Side-chain swaps in an antibody Fv against Tolypocladium cytochrome b5

The starting design was an antibody Fv modelled against cytochrome b5 from Tolypocladium. All structures and binding effects here came from computation, not from experiment.

Target: MRATMSKKFSTADVAPHRDDANGYWLIIENDVYDISSFMSEHPGGDKVLKRFAGKNATKAFWKYHSESVLKRYGAKYKIGEVGEAAKL

Starting design: VH: QVQLVQSGGEVKKPGASVKVSCKASGYNITKHAMSWVRQAPGQGLEWMGWILPLYETVKYAQKVQGRVSMTIDTHTSTANMELRSLRSDDTAVYYCAKHDNDDDYGGDFHGMDVWGQGTTVTVSS VL: DVVMTQSPLSLPVTLGQPASISCRSSQSLLDDDGDDDLSWFQQRPGQSPRRLIYKASNRDSGVPDRFSGSGSGTDFTLKISRVEAEDVGVYYCMQDDDVPPTFGGGTKVEIK

Predicted structure:
Amino acid sequence: MRATMSKKFSTADVAPHRDDANGYWLIIENDVYDISSFMSEHPGGDKVLKRFAGKNATKAFWKYHSESVLKRYGAKYKIGEVGEAAKL
Amino acid sequence: QVQLVQSGGEVKKPGASVKVSCKASGYNITKHAMSWVRQAPGQGLEWMGWILPLYETVKYAQKVQGRVSMTIDTHTSTANMELRSLRSDDTAVYYCAKHDNDDDYGGDFHGMDVWGQGTTVTVSS
Amino acid sequence: DVVMTQSPLSLPVTLGQPASISCRSSQSLLDDDGDDDLSWFQQRPGQSPRRLIYKASNRDSGVPDRFSGSGSGTDFTLKISRVEAEDVGVYYCMQDDDVPPTFGGGTKVEIK
Repeated sequence: MRATMSKKFSTADVAPHRDDANGYWLIIENDVYDISSFMSEHPGGDKVLKRFAGKNATKAFWKYHSESVLKRYGAKYKIGEVGEAAKL
Repeated sequence: QVQLVQSGGEVKKPGASVKVSCKASGYNITKHAMSWVRQAPGQGLEWMGWILPLYETVKYAQKVQGRVSMTIDTHTSTANMELRSLRSDDTAVYYCAKHDNDDDYGGDFHGMDVWGQGTTVTVSS
Repeated sequence: DVVMTQSPLSLPVTLGQPASISCRSSQSLLDDDGDDDLSWFQQRPGQSPRRLIYKASNRDSGVPDRFSGSGSGTDFTLKISRVEAEDVGVYYCMQDDDVPPTFGGGTKVEIK
């Protein structure tokens, strides 16, 4: 359960999150996920996640995964959705 | 060296099922996607589906959705494809084909770099 | 589904002469990494398909250097610089950028 309202992020907000210093984020559909803590646990390894970090990974995600993956893991890593970022 | 060795050809009646096996050697079957592709006599190649053991994902071509099952047996390093409710237009050579990965442990993949020898399935009354 | 259109469907060639096979996709095959997810396969008579080229232009190990792939986006070409007798067969392009992977209709290369 999130403590606050769902945040909105632009694609420009997501783009820098592709390394250890900034963390690893990706977009699936219209949702933004912080997968930094998942990098070492991903069955396909972290290299493929690094390739898509900071980007829209929707097409690649559905190429490799079923809906059950989002149902099992999505809520844990979701941090917001694509849109104009809310002021904090 | 990587090899895919398939089970022998089969003659089936309409309405029956067929199971084609594909034994992999020379690589870890759990690390790579495996496609099944068929070719009707005198025709081109038709993708039937793939199984991605690493991601526990199976995708089937719409034309065979509901009639096909694809599985991996990791202990025997064998991929299996079962096609049910056979029709005469399922007569074809069935191939398993391993996908190549961009890195050693999966992630992205491209092409079908190693193919089995093919299994002829003939469906006739 | 992404439609893959090959031309010509039949390609009679004189031994020692070049051959060129075209493949066009209904949408761009260029992925986010700048790679085109297009492969070329050769199927000799009575044999399984064999991959020749992956990612549009990368030749597989053991494939003779007379085979080359080129193109990007939606237009791709397989060239055989000097056709040999063993090159007889059907050639297929395939995309695996989008699900389902789809093949072109094939180009039959034969010696005239």

Numbering is sequential along each chain. HC and LC mark the antibody's heavy and light chains, and unprefixed residues are the target's. The second HC loop lay across His42, Pro43, Gly44, Tyr64 and His65, while the third reached Lys47, Arg51, Lys63 and Tyr64. This site was rich in positive charge, and aspartates from both chains formed salt bridges with it.

1. The first mutant had phenylalanine in place of HC Tyr55, which lay against His42, Gly44, Tyr64 and His65, and glycine in place of LC Asp97, which paired with Lys59. It was predicted to bind worse than the starting design, the initial reference. No reliable pose emerged, so blaming the missing hydroxyl or salt bridge would be guesswork.

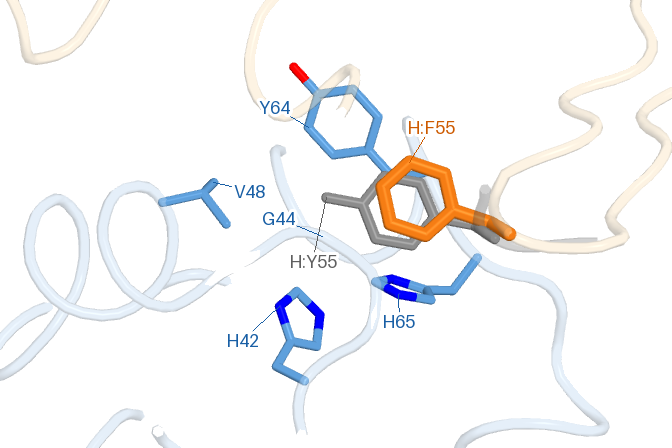
Phenylalanine in place of HC Tyr55, with the old side chain gray, the new one orange, and target His42, Gly44, Tyr64 and His65 blue. These views use one predicted model apiece and draw its polar contacts as dashes; some don't hold up in repeat predictions, and the text doesn't count them.

2. Serine went in place of HC Gly107, which grazed Gly44, Val48 and Tyr64, and isoleucine in place of LC Val99, which rested on Lys63. The result was inferior by the score. Serine hydrogen-bonded to the Gly44 backbone, but isoleucine only brushed Trp62 and Lys63. HC Tyr55 also lost His42 and HC Thr57 lost its bond to Tyr64, probably outweighing the gain.

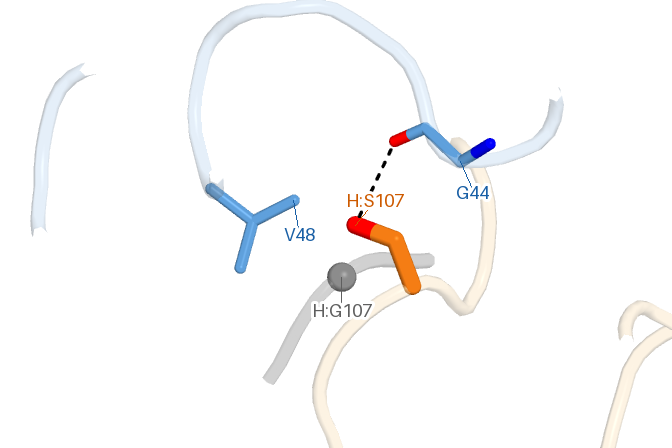
Serine in place of HC Gly107, with Gly44 and Val48.

3. This mutant put serine in place of HC Tyr55, the ring contacting His42, Gly44, Tyr64 and His65, and tyrosine in place of LC Asp97, the partner of Lys59. Predicted binding was far worse, and the complex could not be placed confidently. Losing both a broad aromatic surface and a charge pair was a plausible cause.

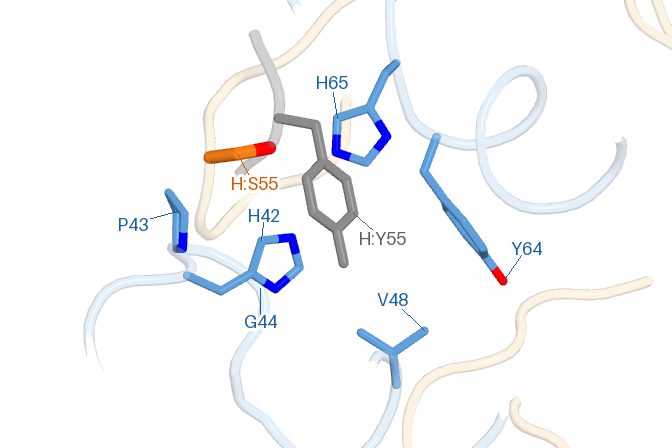
Serine in place of HC Tyr55, with His42, Gly44, Tyr64 and His65.

4. Next came valine in place of HC Leu52, which touched Tyr64, and phenylalanine in place of HC Leu54, which covered Pro43 and Gly44. The pair was predicted to be neutral and was not kept. Both positions loosened their contacts, perhaps offset by a new hydrogen bond from the HC Phe109 backbone to Tyr64.

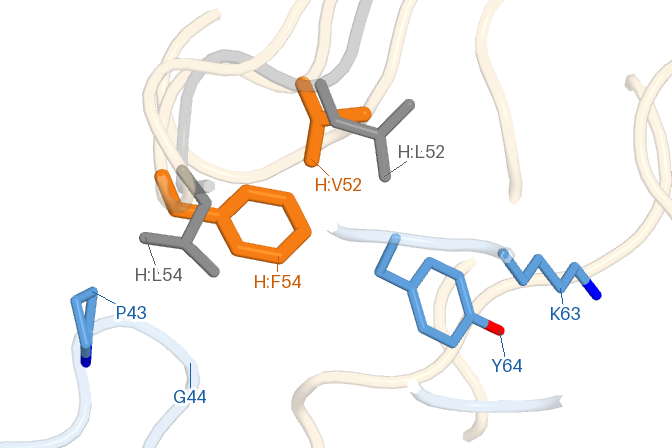
Valine in place of HC Leu52 and phenylalanine in place of HC Leu54, with Pro43, Gly44 and Tyr64.

5. Isoleucine went in place of HC Leu52, against Tyr64, and glutamate in place of HC Asp104, which had no stable target contact. This mutant was superior by the score and became the reference. Isoleucine stayed on Tyr64, the longer glutamate just reached Lys47, and the HC Phe109 backbone again bonded to Tyr64. Gaining that bond without giving up packing may explain the difference from mutant 4.

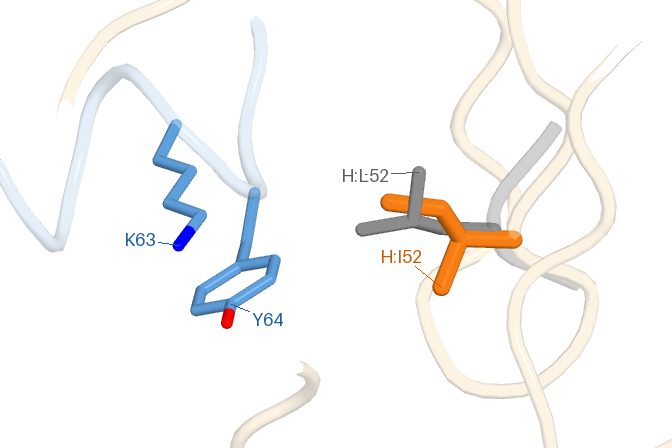
Isoleucine in place of HC Leu52, with Lys63 and Tyr64.

6. The swaps were histidine in place of HC Tyr55, whose contacts now included Pro43, and serine in place of HC Gly107, which skimmed Gly44, Val48 and Tyr64. Together they were predicted to be strongly deleterious. There was no dependable pose, though a smaller, more polar ring might have covered this patch poorly.

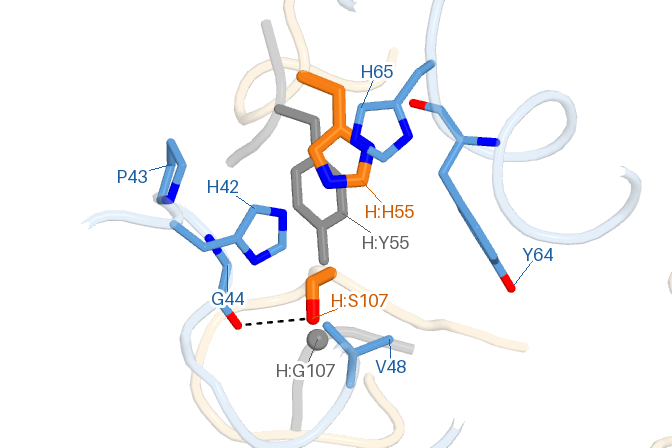
Histidine in place of HC Tyr55 and serine in place of HC Gly107, with His42, Gly44 and Tyr64.

7. Valine went in place of HC Thr57, which touched Tyr64 and hydrogen-bonded to its backbone, and tyrosine in place of LC Asp32, which brushed Phe52, Lys55 and Asn56. By the score this was far inferior, and the pose was uncertain. Valine has threonine's shape without its hydroxyl, so a lost bond was one possible cause, and tyrosine's bulk another.

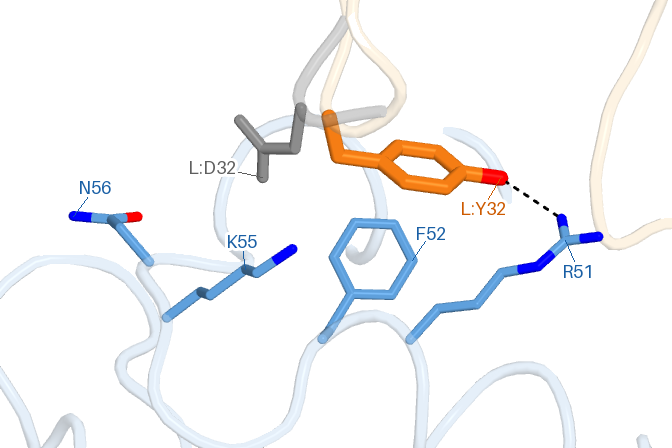
Tyrosine in place of LC Asp32, with Phe52, Lys55 and Asn56.

8. This mutant carried methionine in place of HC Trp50, which leaned on Lys63 and Tyr64, and isoleucine in place of HC Asp108, which salt-bridged Arg51 and hydrogen-bonded to Tyr64. It was predicted to bind better and became the reference. Methionine hardly reached Lys63, while isoleucine settled against Val48 and Tyr64. Burying a carboxylate means stripping away its water, so a hydrocarbon may have suited this partly nonpolar spot despite the lost polar bonds.

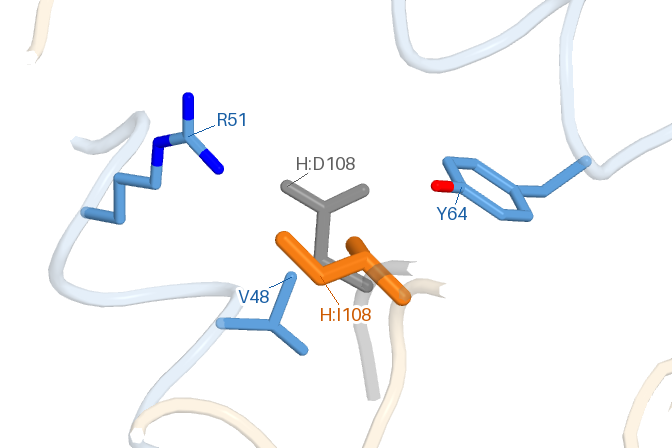
Isoleucine in place of HC Asp108, with Val48, Arg51 and Tyr64.

9. Tryptophan returned in place of HC Met50, which grazed Lys63, alongside isoleucine in place of LC Asp33, a salt-bridge partner of Arg51. The combination was predicted to be beneficial and was carried forward as the reference. Tryptophan pressed on Lys63, and isoleucine lay against Arg51 and Phe52 while its backbone hydrogen-bonded to Arg51. HC Gly107 gained a backbone bond to Gly44, LC Asp32 met Phe52, and LC Asp96 paired with Lys63. These gains apparently outweighed losing the Arg51 salt bridges of LC Asp31 and LC Asp33, and the contact between HC Ile108 and Val48.

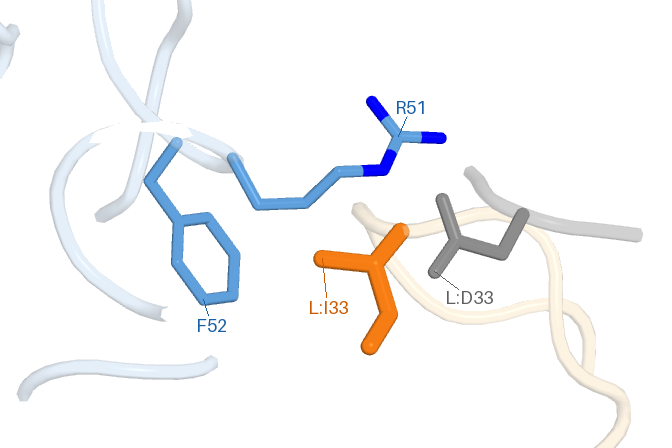
Isoleucine in place of LC Asp33, with Arg51 and Phe52.

10. Valine was tried in place of HC Ile52, on Tyr64, with asparagine in place of HC Tyr55, which spanned the His42 loop, Tyr64 and His65. The mutant was predicted to bind far worse and gave no trustworthy pose. Since valine had been tolerated in mutant 4, the missing ring was the likelier cause.

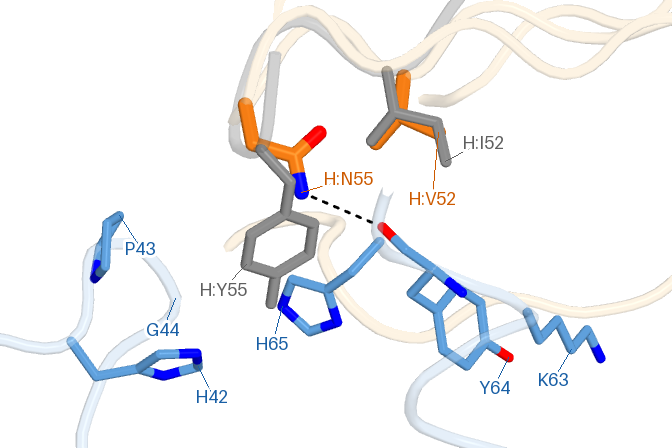
Valine in place of HC Ile52 and asparagine in place of HC Tyr55, with His42, Tyr64 and His65.

11. Lysine went in place of HC Thr30, which made no lasting contact, and isoleucine in place of HC Leu54, over Pro43 and Gly44. The score was about level, so the reference stayed. Lysine found no partner and isoleucine touched the same residues more lightly, suggesting some latitude at this position.

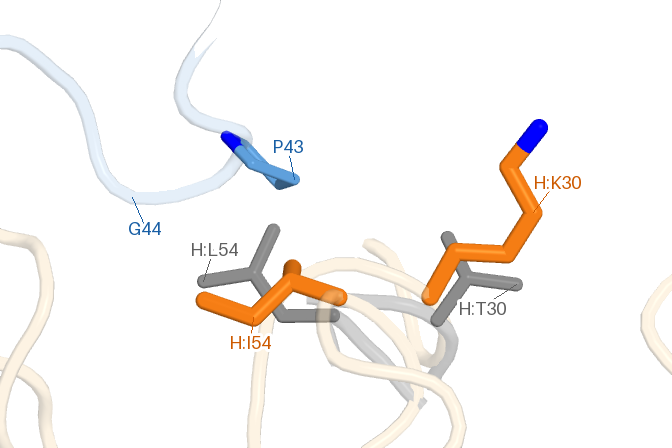
Lysine in place of HC Thr30 and isoleucine in place of HC Leu54, with Pro43 and Gly44.

12. Lysine in place of HC Thr30 was then paired with isoleucine in place of HC Asn101; neither original residue steadily touched the target. Predicted binding was essentially unchanged, and neither swap was kept. Both new side chains stayed unengaged. Added packing elsewhere, on Val48 and Lys63, may have balanced the lost bond between HC Gly107 and Gly44.

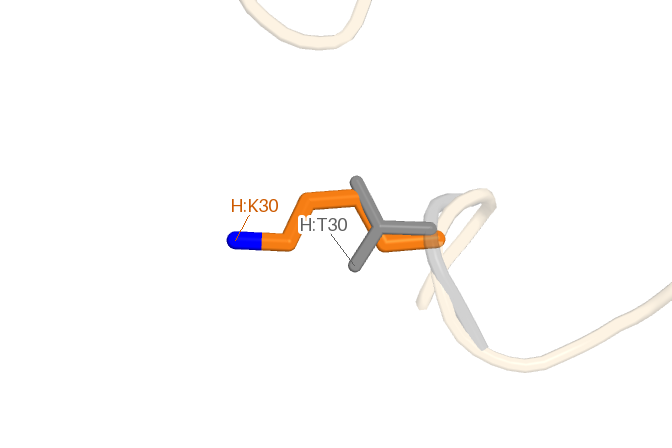
Lysine in place of HC Thr30, with no target residue near enough to draw.

13. This mutant had arginine in place of HC Leu54, on Pro43 and Gly44, and tryptophan in place of LC Ile33, on Arg51 and Phe52. It was inferior to the reference by the score. Arginine kept only Pro43, while tryptophan added Val48 but gave up the backbone bond to Arg51. Those losses seemingly mattered more than a new salt bridge between HC Glu104 and Lys47.

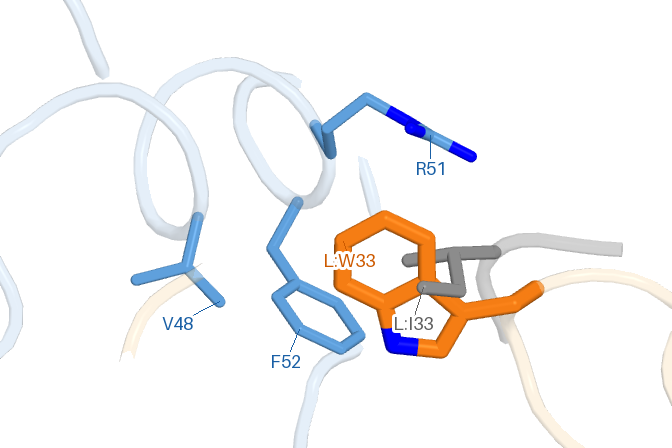
Tryptophan in place of LC Ile33, with Val48, Arg51 and Phe52.

14. Arginine went in place of HC Ile52, against Tyr64, and asparagine in place of HC Thr57, which contacted His65 and bonded to the Tyr64 backbone. The prediction was for much worse binding. Both newcomers hydrogen-bonded to that backbone but lost the packing. HC Leu54 also left Pro43, and HC Tyr55 left His42 and Gly44, suggesting that the loop no longer seated properly.

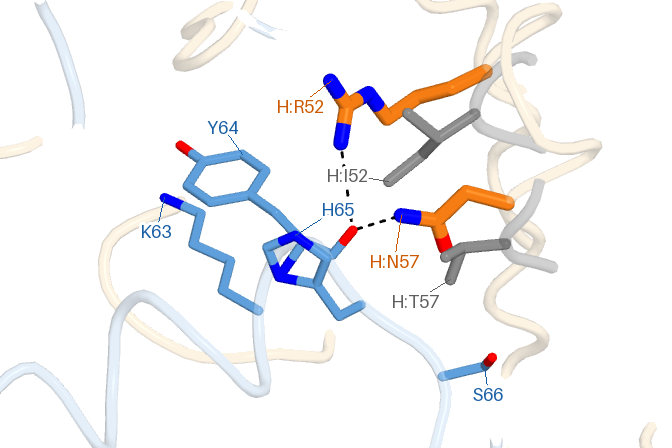
Arginine in place of HC Ile52 and asparagine in place of HC Thr57, with Tyr64 and His65.

15. Histidine went in place of HC Lys59, which bonded to the Trp62 and His65 backbones, and glutamine in place of HC Tyr105, which covered Lys47, Val48 and Arg51 and hydrogen-bonded to the last. The swaps were predicted to be neutral, leaving the reference unchanged. Histidine bonded to the Trp62 and Lys63 backbones, glutamine bonded to Asp46 and Lys47, and salt bridges formed elsewhere to Lys47 and Arg51. Polar contacts appeared to compensate for the lost aromatic packing.

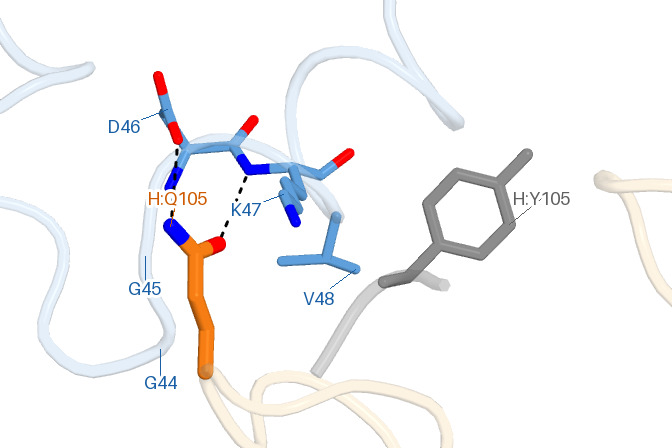
Glutamine in place of HC Tyr105, with Gly45, Asp46 and Lys47, the old binder overlaid on the new pose.

16. The swaps were alanine in place of HC Tyr55, which bridged the His42 loop, Tyr64 and His65, and isoleucine in place of HC Phe109, on Tyr64. They were predicted to be severely deleterious. Isoleucine preserved both packing and the backbone bond to Tyr64, whereas alanine merely skimmed Tyr64, His65 and Val69, making loss of the tyrosine the probable cause.

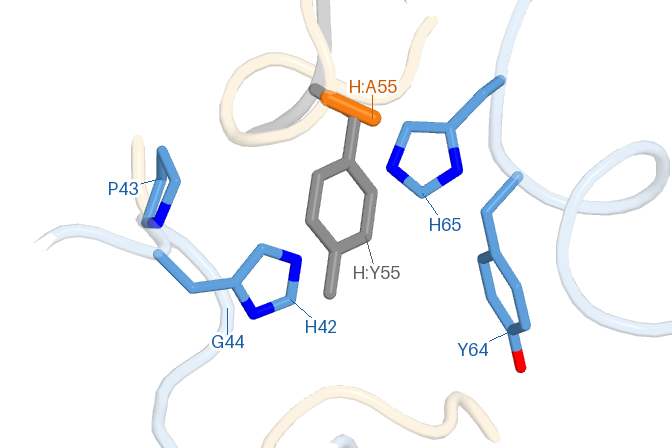
Alanine in place of HC Tyr55, with His42, Pro43, Gly44, Tyr64 and His65.

17. Leucine returned in place of HC Ile52, on Tyr64, with aspartate in place of HC Asn101, which had no steady partner. This mutant was far inferior by the score. Leucine still touched Tyr64 and aspartate stayed unengaged. HC Gly107 lost its bond to Gly44, but that had been tolerated in mutant 12, so the contacts did not explain the large drop.

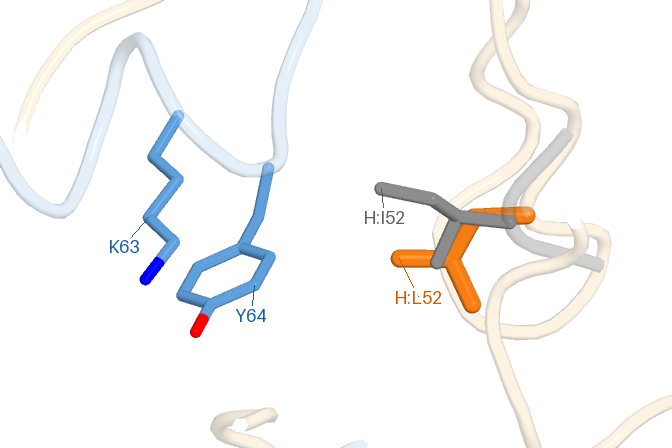
Leucine in place of HC Ile52, with Lys63 and Tyr64.

18. Lysine went in place of HC Thr57, which bonded to the Tyr64 backbone, and threonine in place of LC Asp96, which held Lys63 by a salt bridge and a backbone bond. Binding was predicted to be worse. The new lysine bonded to the Trp62 and Lys63 backbones, while HC Lys59 lost its own bonds, possibly through competition. Threonine kept the backbone bond but could not supply the charge.

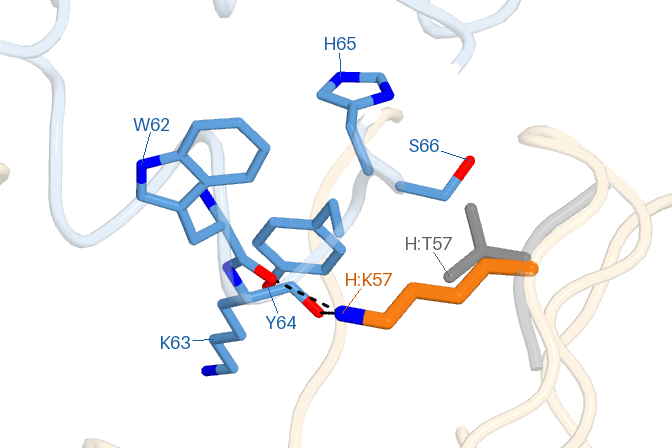
Lysine in place of HC Thr57, with Trp62, Lys63, Tyr64 and His65.

The best design overall was mutant 9, far superior to the start by the score and with a confidently predicted interface. It carried isoleucine in place of HC Leu52, HC Asp108 and LC Asp33, and glutamate in place of HC Asp104.

Final design: VH: QVQLVQSGGEVKKPGASVKVSCKASGYNITKHAMSWVRQAPGQGLEWMGWIIPLYETVKYAQKVQGRVSMTIDTHTSTANMELRSLRSDDTAVYYCAKHDNDDEYGGIFHGMDVWGQGTTVTVSS VL: DVVMTQSPLSLPVTLGQPASISCRSSQSLLDDIGDDDLSWFQQRPGQSPRRLIYKASNRDSGVPDRFSGSGSGTDFTLKISRVEAEDVGVYYCMQDDDVPPTFGGGTKVEIK

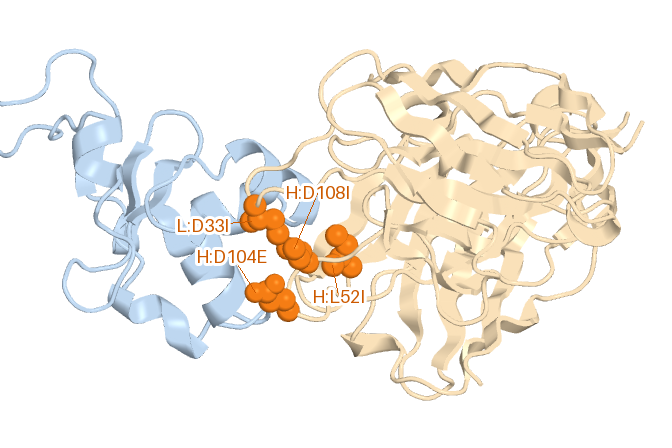
The final complex, with the target pale blue, the binder pale orange and side chains that differ from the start as orange spheres.

Because swaps came in pairs, preferences at single positions remained inferences. The predictions favored nonpolar packing around Tyr64 from HC Ile52, HC Ile108 and HC Phe109, with HC Tyr55 reaching across to the His42 loop and HC Thr57 bonding to the target backbone. They also favored an aliphatic side chain, LC Ile33, against Arg51 and Phe52, while HC Trp50 covered Lys63 and the acidic LC Asp96 and LC Asp97 paired with Lys63 and Lys59. HC positions 30, 54, 59 and 105 allowed some variation. The predictions argued against replacing HC Tyr55, HC Thr57 or HC Gly107, putting arginine at HC positions 52 or 54, or trading close packing for extra polar bonds, even on this positively charged surface.